# Side-chain swaps in a minibinder for a Eubacterium methyltransferase

The target is methylated-DNA--protein-cysteine methyltransferase from Eubacterium.

Target sequence: MDNVSSEKLYYSVYDTFNDKVTIICNDDAVVGLKMGEVSVENGTCQRTPLMDKAVKELKEYLQGERKYFDVPLKLEGSEYQKKVWNIIRSIPYGKTITYKDVAIEMGKKKSFRAVGGAIGKNPLLIFVPCHRVIGLNGALTGYAGGIERKENLLKLEHAI

Starting minibinder: NPIRDFLRRYGRWARIQFRRAREAYESGEYTKEDVRRAYRRFRRSFRRDLRDLRREQRRRAASQ

Structure prediction before any mutation:
Amino acid sequence: MDNVSSEKLYYSVYDTFNDKVTIICNDDAVVGLKMGEVSVENGTCQRTPLMDKAVKELKEYLQGERKYFDVPLKLEGSEYQKKVWNIIRSIPYGKTITYKDVAIEMGKKKSFRAVGGAIGKNPLLIFVPCHRVIGLNGALTGYAGGIERKENLLKLEHAI
Amino acid sequence: NPIRDFLRRYGRWARIQFRRAREAYESGEYTKEDVRRAYRRFRRSFRRDLRDLRREQRRRAASQ
């Protein structure tokens, strides 16, 4: 049986200084932020006031003028993924935790590899701050937006 | 409520930091003074971060 979504998705590409980003929203919340130009299957390529607000907040953050985002977010994924992403949302601006920390917060039955997989599938880069999760000894092991971007975000926040 | 959400999230992060400090003390990596220093750093960061959030909230409200 097909799982038919009745949720309307909108997406658009914006310039943010040196990058292009694709913002994905439903009527009520931001549901995706991807680096680059990304088309969304079954989405409408259309700007909305919510997207404009999200990009304004993102630009303020990138300029060091905003630490906290006001736009509503909606996380869609497995219950396991959402639990991981919510732990990540708790990491304050300018702070980091390790992949081991996330695994411990998930409980003894979760492997380090599975945690890393969920972190890598973060649908809302920057808004869900997976760049703040680092390896032991400070290693920048990976980032869906690229390790250079992760390093730049951490330096922006004075976290490294 | 942005303040309530901030406090809830900061509480989780605090729990992680205090667990790490306890483990470091129990392993011999930290002295008791190292633990006290970590607590003081946490309190300074918390006060600063809450102040920054309140400032951002006031700025947003004033621009309505």

All structures and outcomes here come from a prediction model rather than from measurement, so real binding may differ.

## Helix 2 and the loop around target Lys67

Step 1 is E56Q. Glu56, on the binder's second helix, lies against target Arg66 and Lys67 and hydrogen-bonds to the Lys67 backbone. The swap comes out ahead in the prediction and becomes the template, the best design so far, on which further swaps are made.

Gln56 keeps that bond, adds one to the backbone of target Tyr68, and rests against Arg66 and Tyr68. An amide can both donate and accept hydrogen bonds, whereas a charged carboxylate only accepts, which probably makes glutamine the better partner for exposed backbone. The gain comes despite binder Asp49 losing its salt bridge to target Lys95.

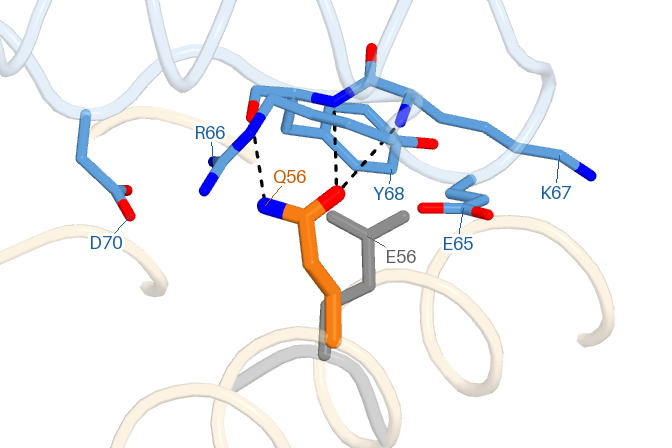
E56Q beside target Arg66, Lys67 and Tyr68, with the old side chain in gray, the new one in orange and target residues in blue. The close-ups each come from a single predicted structure, whose polar contacts are dashed; the discussion ignores those that don't recur across predictions.

## The helix 1 face and a position on helix 2

Step 2 is W13Y. Trp13, on the binder's first helix, covers target Ile91, Pro92, Lys95 and Ile97. The modelled interface improves, and Tyr13 joins the template.

Tyrosine gives up Ile91 but holds the rest, while binder Ile16 regains a contact with target Ile97 that it lost in step 1. Proline, isoleucine and the hydrocarbon stem of lysine make a good bed for an aromatic ring. The smaller ring may simply fit it better, leaving room for Ile16.

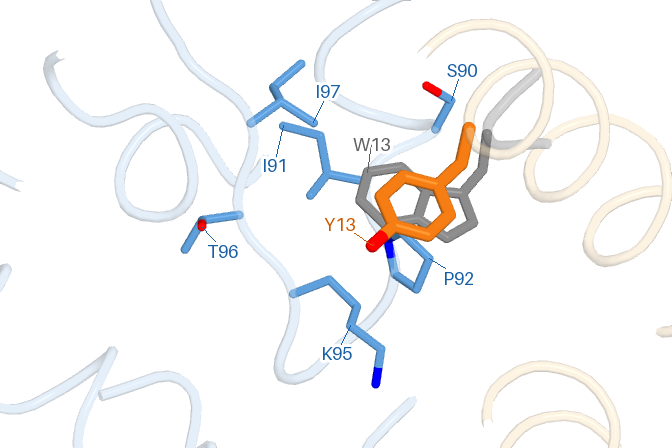
W13Y among target Ile91, Pro92, Lys95 and Ile97.

Step 3 tries R19K, further along helix 1, where Arg19 forms a salt bridge with target Asp101 and leans on Ile104. Predicted binding is about the same, so the template keeps arginine. Lys19 pairs with target Glu105 instead. The target helix offers neighbouring acids here, and trading one partner for another seems to cost little.

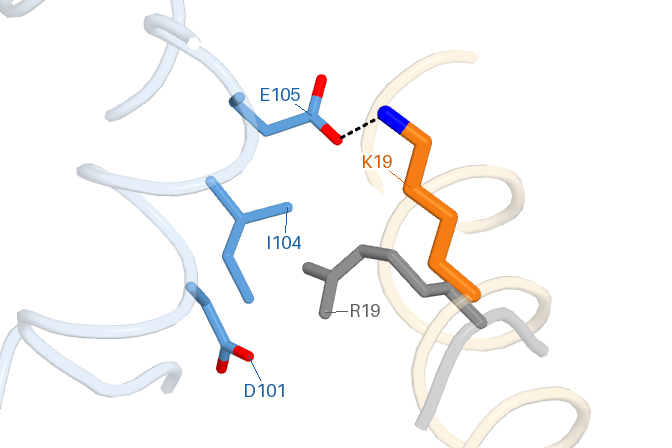
R19K near target Asp101, Ile104 and Glu105.

Step 4, F42V, changes a helix 2 residue that has no consistent contact with the target. The prediction hardly moves, and Phe42 stays. Valine makes no lasting contact either, which likely explains the indifference.

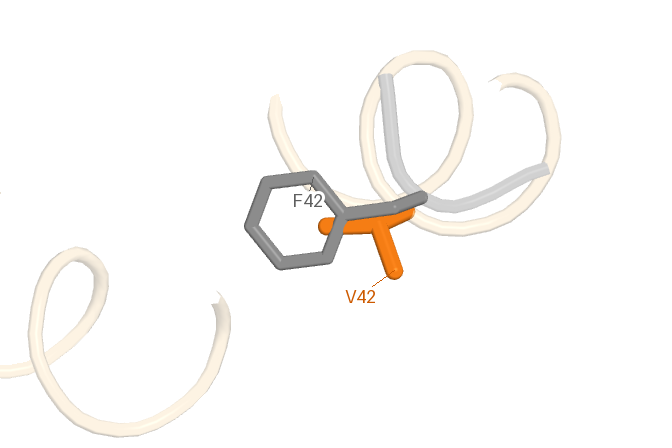
F42V, with no target residue close enough to be drawn.

In step 5, R15K replaces a helix 1 arginine that pairs with target Glu105. The result is level with the template, which is left alone. Lys15 makes the same salt bridge, so either positive side chain appears adequate.

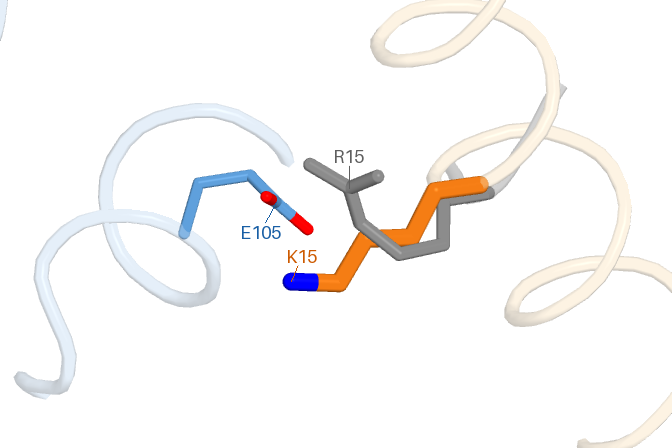
R15K next to target Glu105.

## Target Asp101 and the Arg66 to Asp70 loop

Step 6 combines R20V/Q56L/R60L. On helix 1, Arg20 pairs with target Asp101. On helix 2, Gln56 bonds to the target's Lys67 and Tyr68 backbone, and Arg60 lies against target Asp70 in a salt bridge. This is a large predicted loss, and the set is dropped.

Val20, Leu56 and Leu60 only graze the target. Their hydrocarbon side chains can form neither hydrogen bonds nor salt bridges, so polar groups on the target presumably lose their partners with little packing in return. The loss cannot be assigned to any one swap.

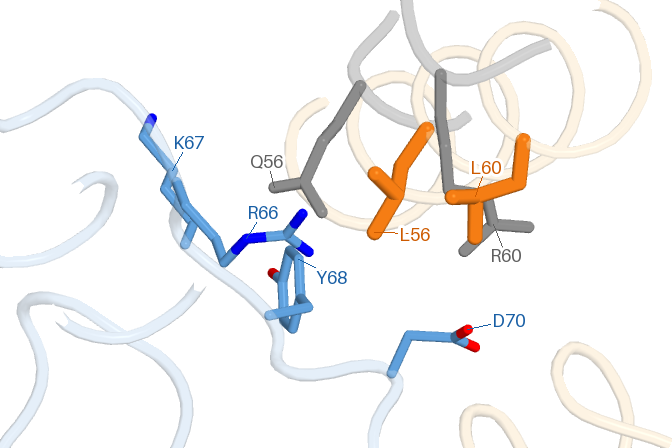
The Q56L/R60L part of the step, beside target Arg66, Lys67, Tyr68 and Asp70.

Step 7 makes Q56K alone, replacing the amide that bonds to the target's loop backbone and touches Tyr68. Predicted binding is much weaker, and Gln56 remains.

Lys56 finds a salt bridge with target Asp70, but it loses the backbone bonds and brings its positive charge close to target Arg66. Binder Leu53 also comes away from Tyr68. The likely lesson is that a new salt bridge is poor compensation for well-placed backbone hydrogen bonds, especially with a like charge nearby.

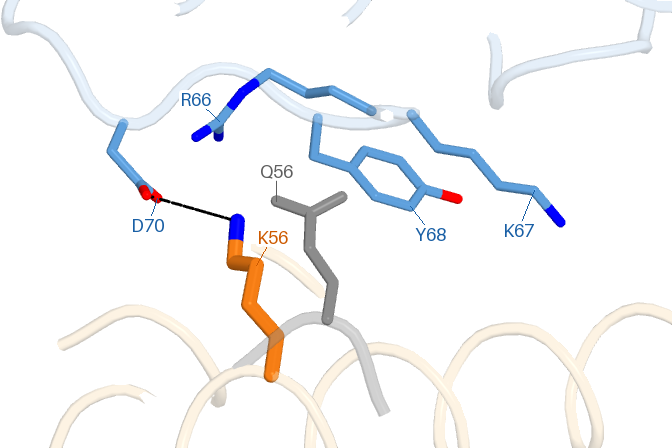
Q56K with target Arg66, Lys67, Tyr68 and Asp70.

## Helix 1 along target Ser90 to Glu105

Step 8, R19E, reverses the charge of the binder residue that contacts target Asp101 and Ile104. There is no appreciable predicted gain or loss, and the template is unchanged. Glu19 has no salt bridge and merely brushes Ile104. Since lysine and glutamate are both tolerated, Arg19 probably contributes little, perhaps because an exposed side chain can turn toward water.

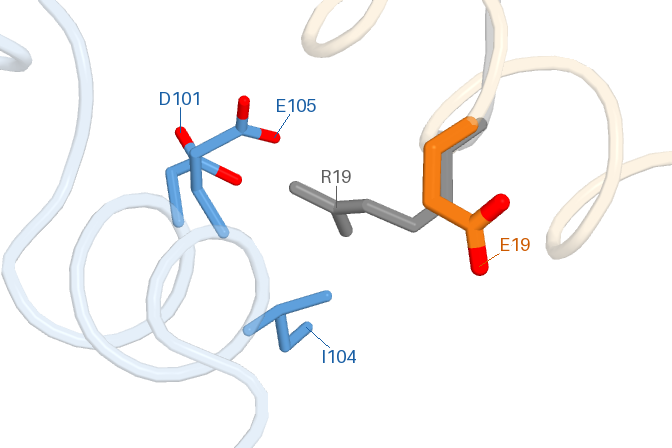
R19E near target Asp101, Ile104 and Glu105.

Step 9 is Y13F, which removes the hydroxyl from the binder ring lying on target Pro92, Lys95 and Ile97. The two designs come out about even, so Tyr13 is retained. Phe13 covers the same residues, suggesting that the ring does the work and the hydroxyl is dispensable.

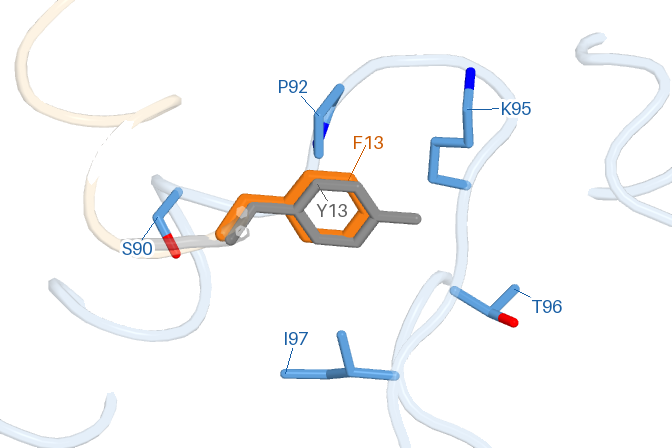
Y13F against target Pro92, Lys95 and Ile97.

Step 10 brings R12P. Binder Arg12 rests on target Ile87 and Ser90 and forms a salt bridge with Glu105. The modelled interface is about as good as before, and the swap is not carried forward.

Pro12 keeps the Ile87 and Ser90 contacts without the salt bridge. Meanwhile binder Tyr13 gains a backbone hydrogen bond with target Ser90, and binder Arg15 settles against Glu105, which may offset the loss. Proline usually disrupts a helix, so I would not generalize from this tolerance.

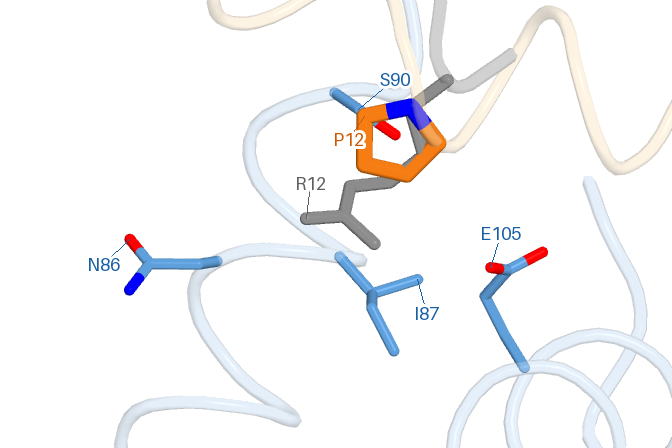
R12P beside target Ile87, Ser90 and Glu105.

Step 11 is I16R/R20I/R60K. Binder Ile16 sits against target Ile97, Asp101 and Glu105, while Arg20 and Arg60 pair with target Asp101 and Asp70, respectively. The variant falls far behind in the prediction and is set aside.

Arg16 hydrogen-bonds to target Ser90 and pairs with Glu105, Ile20 scarcely reaches Asp101, and Lys60 preserves the Asp70 bridge. Target Ile97 loses contact with both position 16 and binder Tyr13, and binder Arg12 leaves target Ile87. Disrupted nonpolar packing is a plausible cause, though the swaps are not separated here.

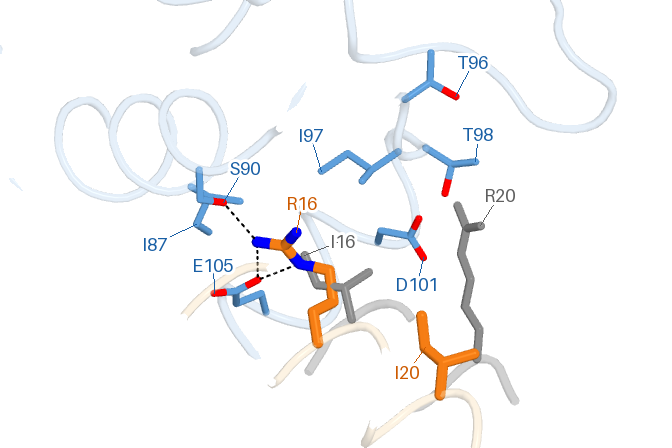
The I16R/R20I part of the step, with target Ser90, Ile97, Asp101 and Glu105.

## Position 13 with swaps on both helices

Step 12 makes Y13R/R20H/D52G. The old residues supply the ring on target Pro92, Lys95 and Ile97, the salt bridge to target Asp101 and, from helix 2, a salt bridge to target Lys67. The modelled interface deteriorates sharply, and the template stands.

The binder can no longer be placed reliably, so there are no new contacts to interpret. On chemical grounds, arginine puts a positive charge near target Lys95, histidine is shorter than arginine and mostly neutral, and glycine removes an acid while loosening a helix. Any of these could contribute.

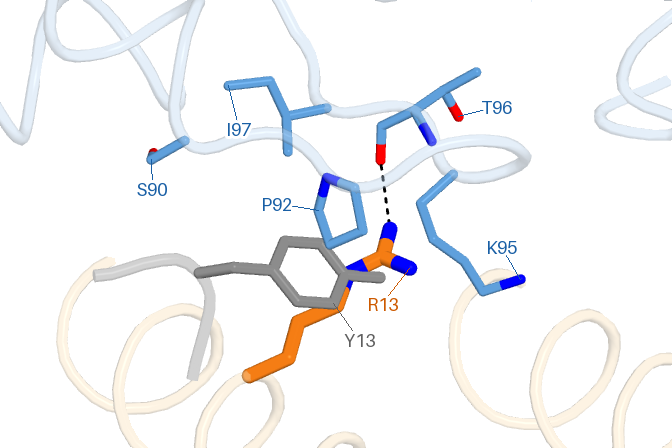
The Y13R swap with target Pro92, Lys95 and Ile97.

Step 13 is Y13K/R20H/R59Y. It replaces the same ring and the same Asp101 partner, along with Arg59 on helix 2, which only skims target Glu65. The predicted loss is large, and none of the swaps is kept.

Again the binder's placement is uncertain. This step and the previous one share R20H and a positive residue at position 13, which casts suspicion on those changes without distinguishing between them.

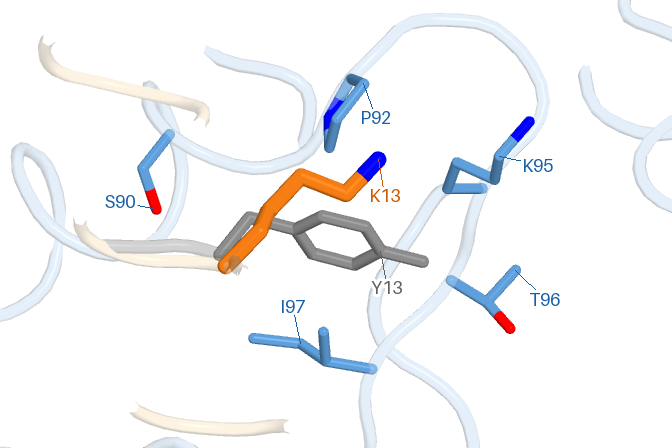
The Y13K swap near target Pro92, Lys95 and Ile97, with the variant laid onto the earlier design's pose.

## Positions facing target Glu65 and Ile97

Step 14 tests R59W, at the binder position that lightly touches target Glu65. Predicted binding is essentially unchanged, and Arg59 stays. Trp59 makes only a glancing contact with target Glu60. This position seems too peripheral for a large ring to find useful surface.

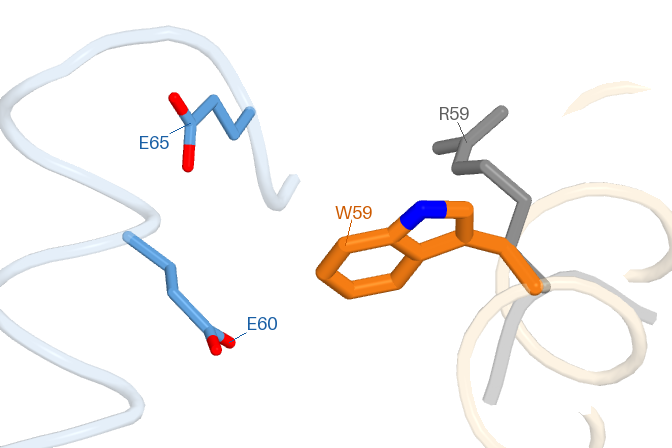
R59W near target Glu60 and Glu65.

Step 15 is I16Y, changing the helix 1 side chain that lies against target Ile97, Asp101 and Glu105. It comes out far behind in the prediction, so the template keeps Ile16.

Tyr16 touches the same target residues, and the contacts do not really explain the drop. Binder Arg19 loses its bridge to Asp101, but that was tolerated in steps 3 and 8. My guess is that the bulky, rigid ring fits poorly where a compact isoleucine sits comfortably.

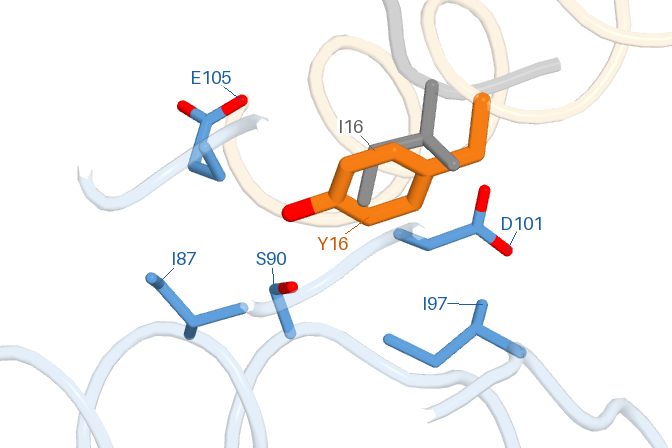
I16Y among target Ile97, Asp101 and Glu105.

## Helix 2 beside target Asp70 and Tyr68

Step 16 combines Q17M/Q57R/R60I. Gln17, on helix 1, just reaches target Thr96 and Ile97. On helix 2, Gln57 has no regular partner, and Arg60 holds the salt bridge to target Asp70. The set gives a predicted gain and becomes the new template.

Arg57 now pairs with Asp70, while Ile60 lightly touches target Arg66 and Asp70, and Met17 grazes Ile97. The salt bridge has effectively moved one helical turn, perhaps to a better geometry. In step 6, by contrast, position 60 became nonpolar with no replacement bridge. Still, no swap here was tested alone, so the credit belongs to the set.

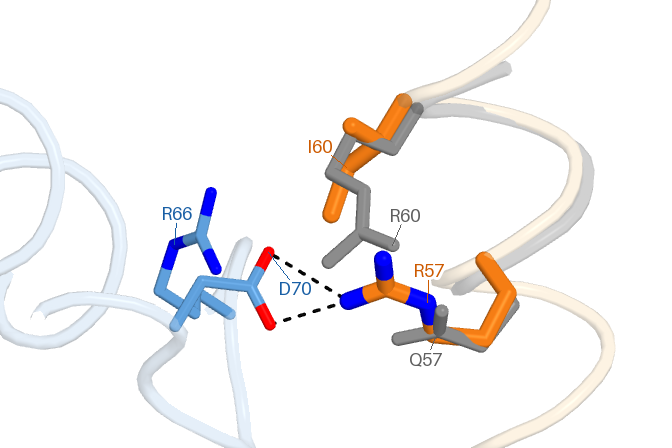
The Q57R/R60I part of the step, beside target Arg66 and Asp70.

Step 17 is L53F, on the helix 2 residue that rests against target Tyr68. The prediction shows no real difference, and Leu53 stays. Phe53 keeps that contact, and new hydrogen bonds from binder Arg12 to target Ser90 and from binder Ser45 to target Lys95 bring no net benefit. Either nonpolar side chain seems to cover Tyr68 adequately.

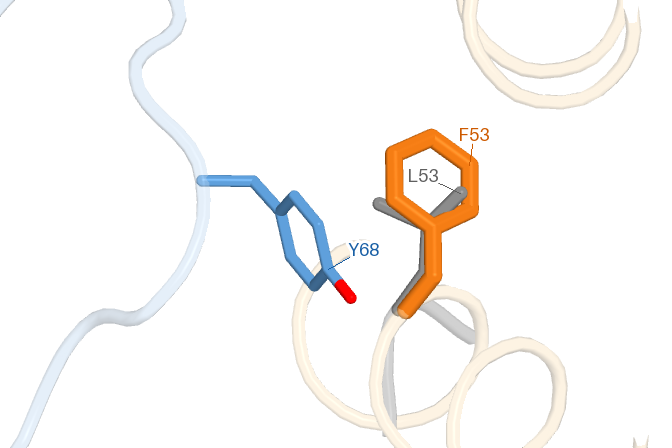
L53F against target Tyr68.

## The whole interface

The best design is the template from step 16, carrying W13Y/Q17M/E56Q/Q57R/R60I. It comes out far ahead of the starting design in the prediction, and its interface is modelled with confidence.

Final sequence: NPIRDFLRRYGRYARIMFRRAREAYESGEYTKEDVRRAYRRFRRSFRRDLRDLRRQRRRIAASQ

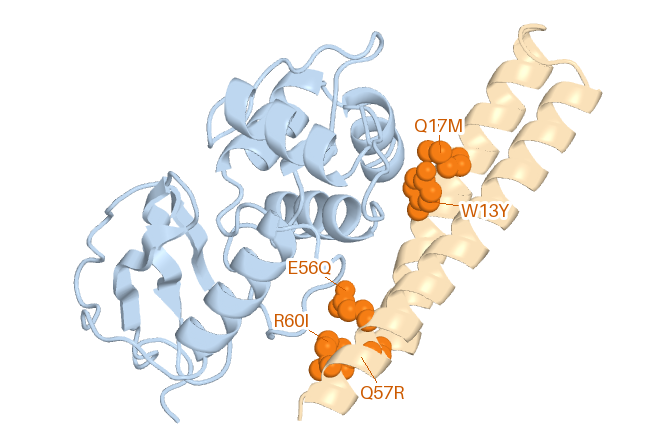
The final complex, with the target in pale blue, the binder in pale orange and side chains that differ from the start as orange spheres.

On helix 1, the predictions favor a tyrosine or phenylalanine at position 13 over target Pro92, Lys95 and Ile97, with a compact isoleucine at position 16 alongside. Binder Phe6 and Tyr10 also cover target Tyr68 and Pro92, though neither was varied. Arg20 is worth keeping for target Asp101: every variant lacking it is predicted to bind much more weakly, although each carries other swaps too.

On helix 2, they favor glutamine at position 56 to hydrogen-bond with the target's Lys67 and Tyr68 backbone, a nonpolar residue at 53 against Tyr68, and an arginine within reach of target Asp70, at position 57 in the best design.

Binder positions 12, 15, 19, 42 and 59 tolerate the single swaps tried but gain nothing from them. The predictions argue against lysine at 56 and tyrosine at 16, and, less directly, against positive charges at 13 or 16 and against stripping out polar contacts without supplying replacements.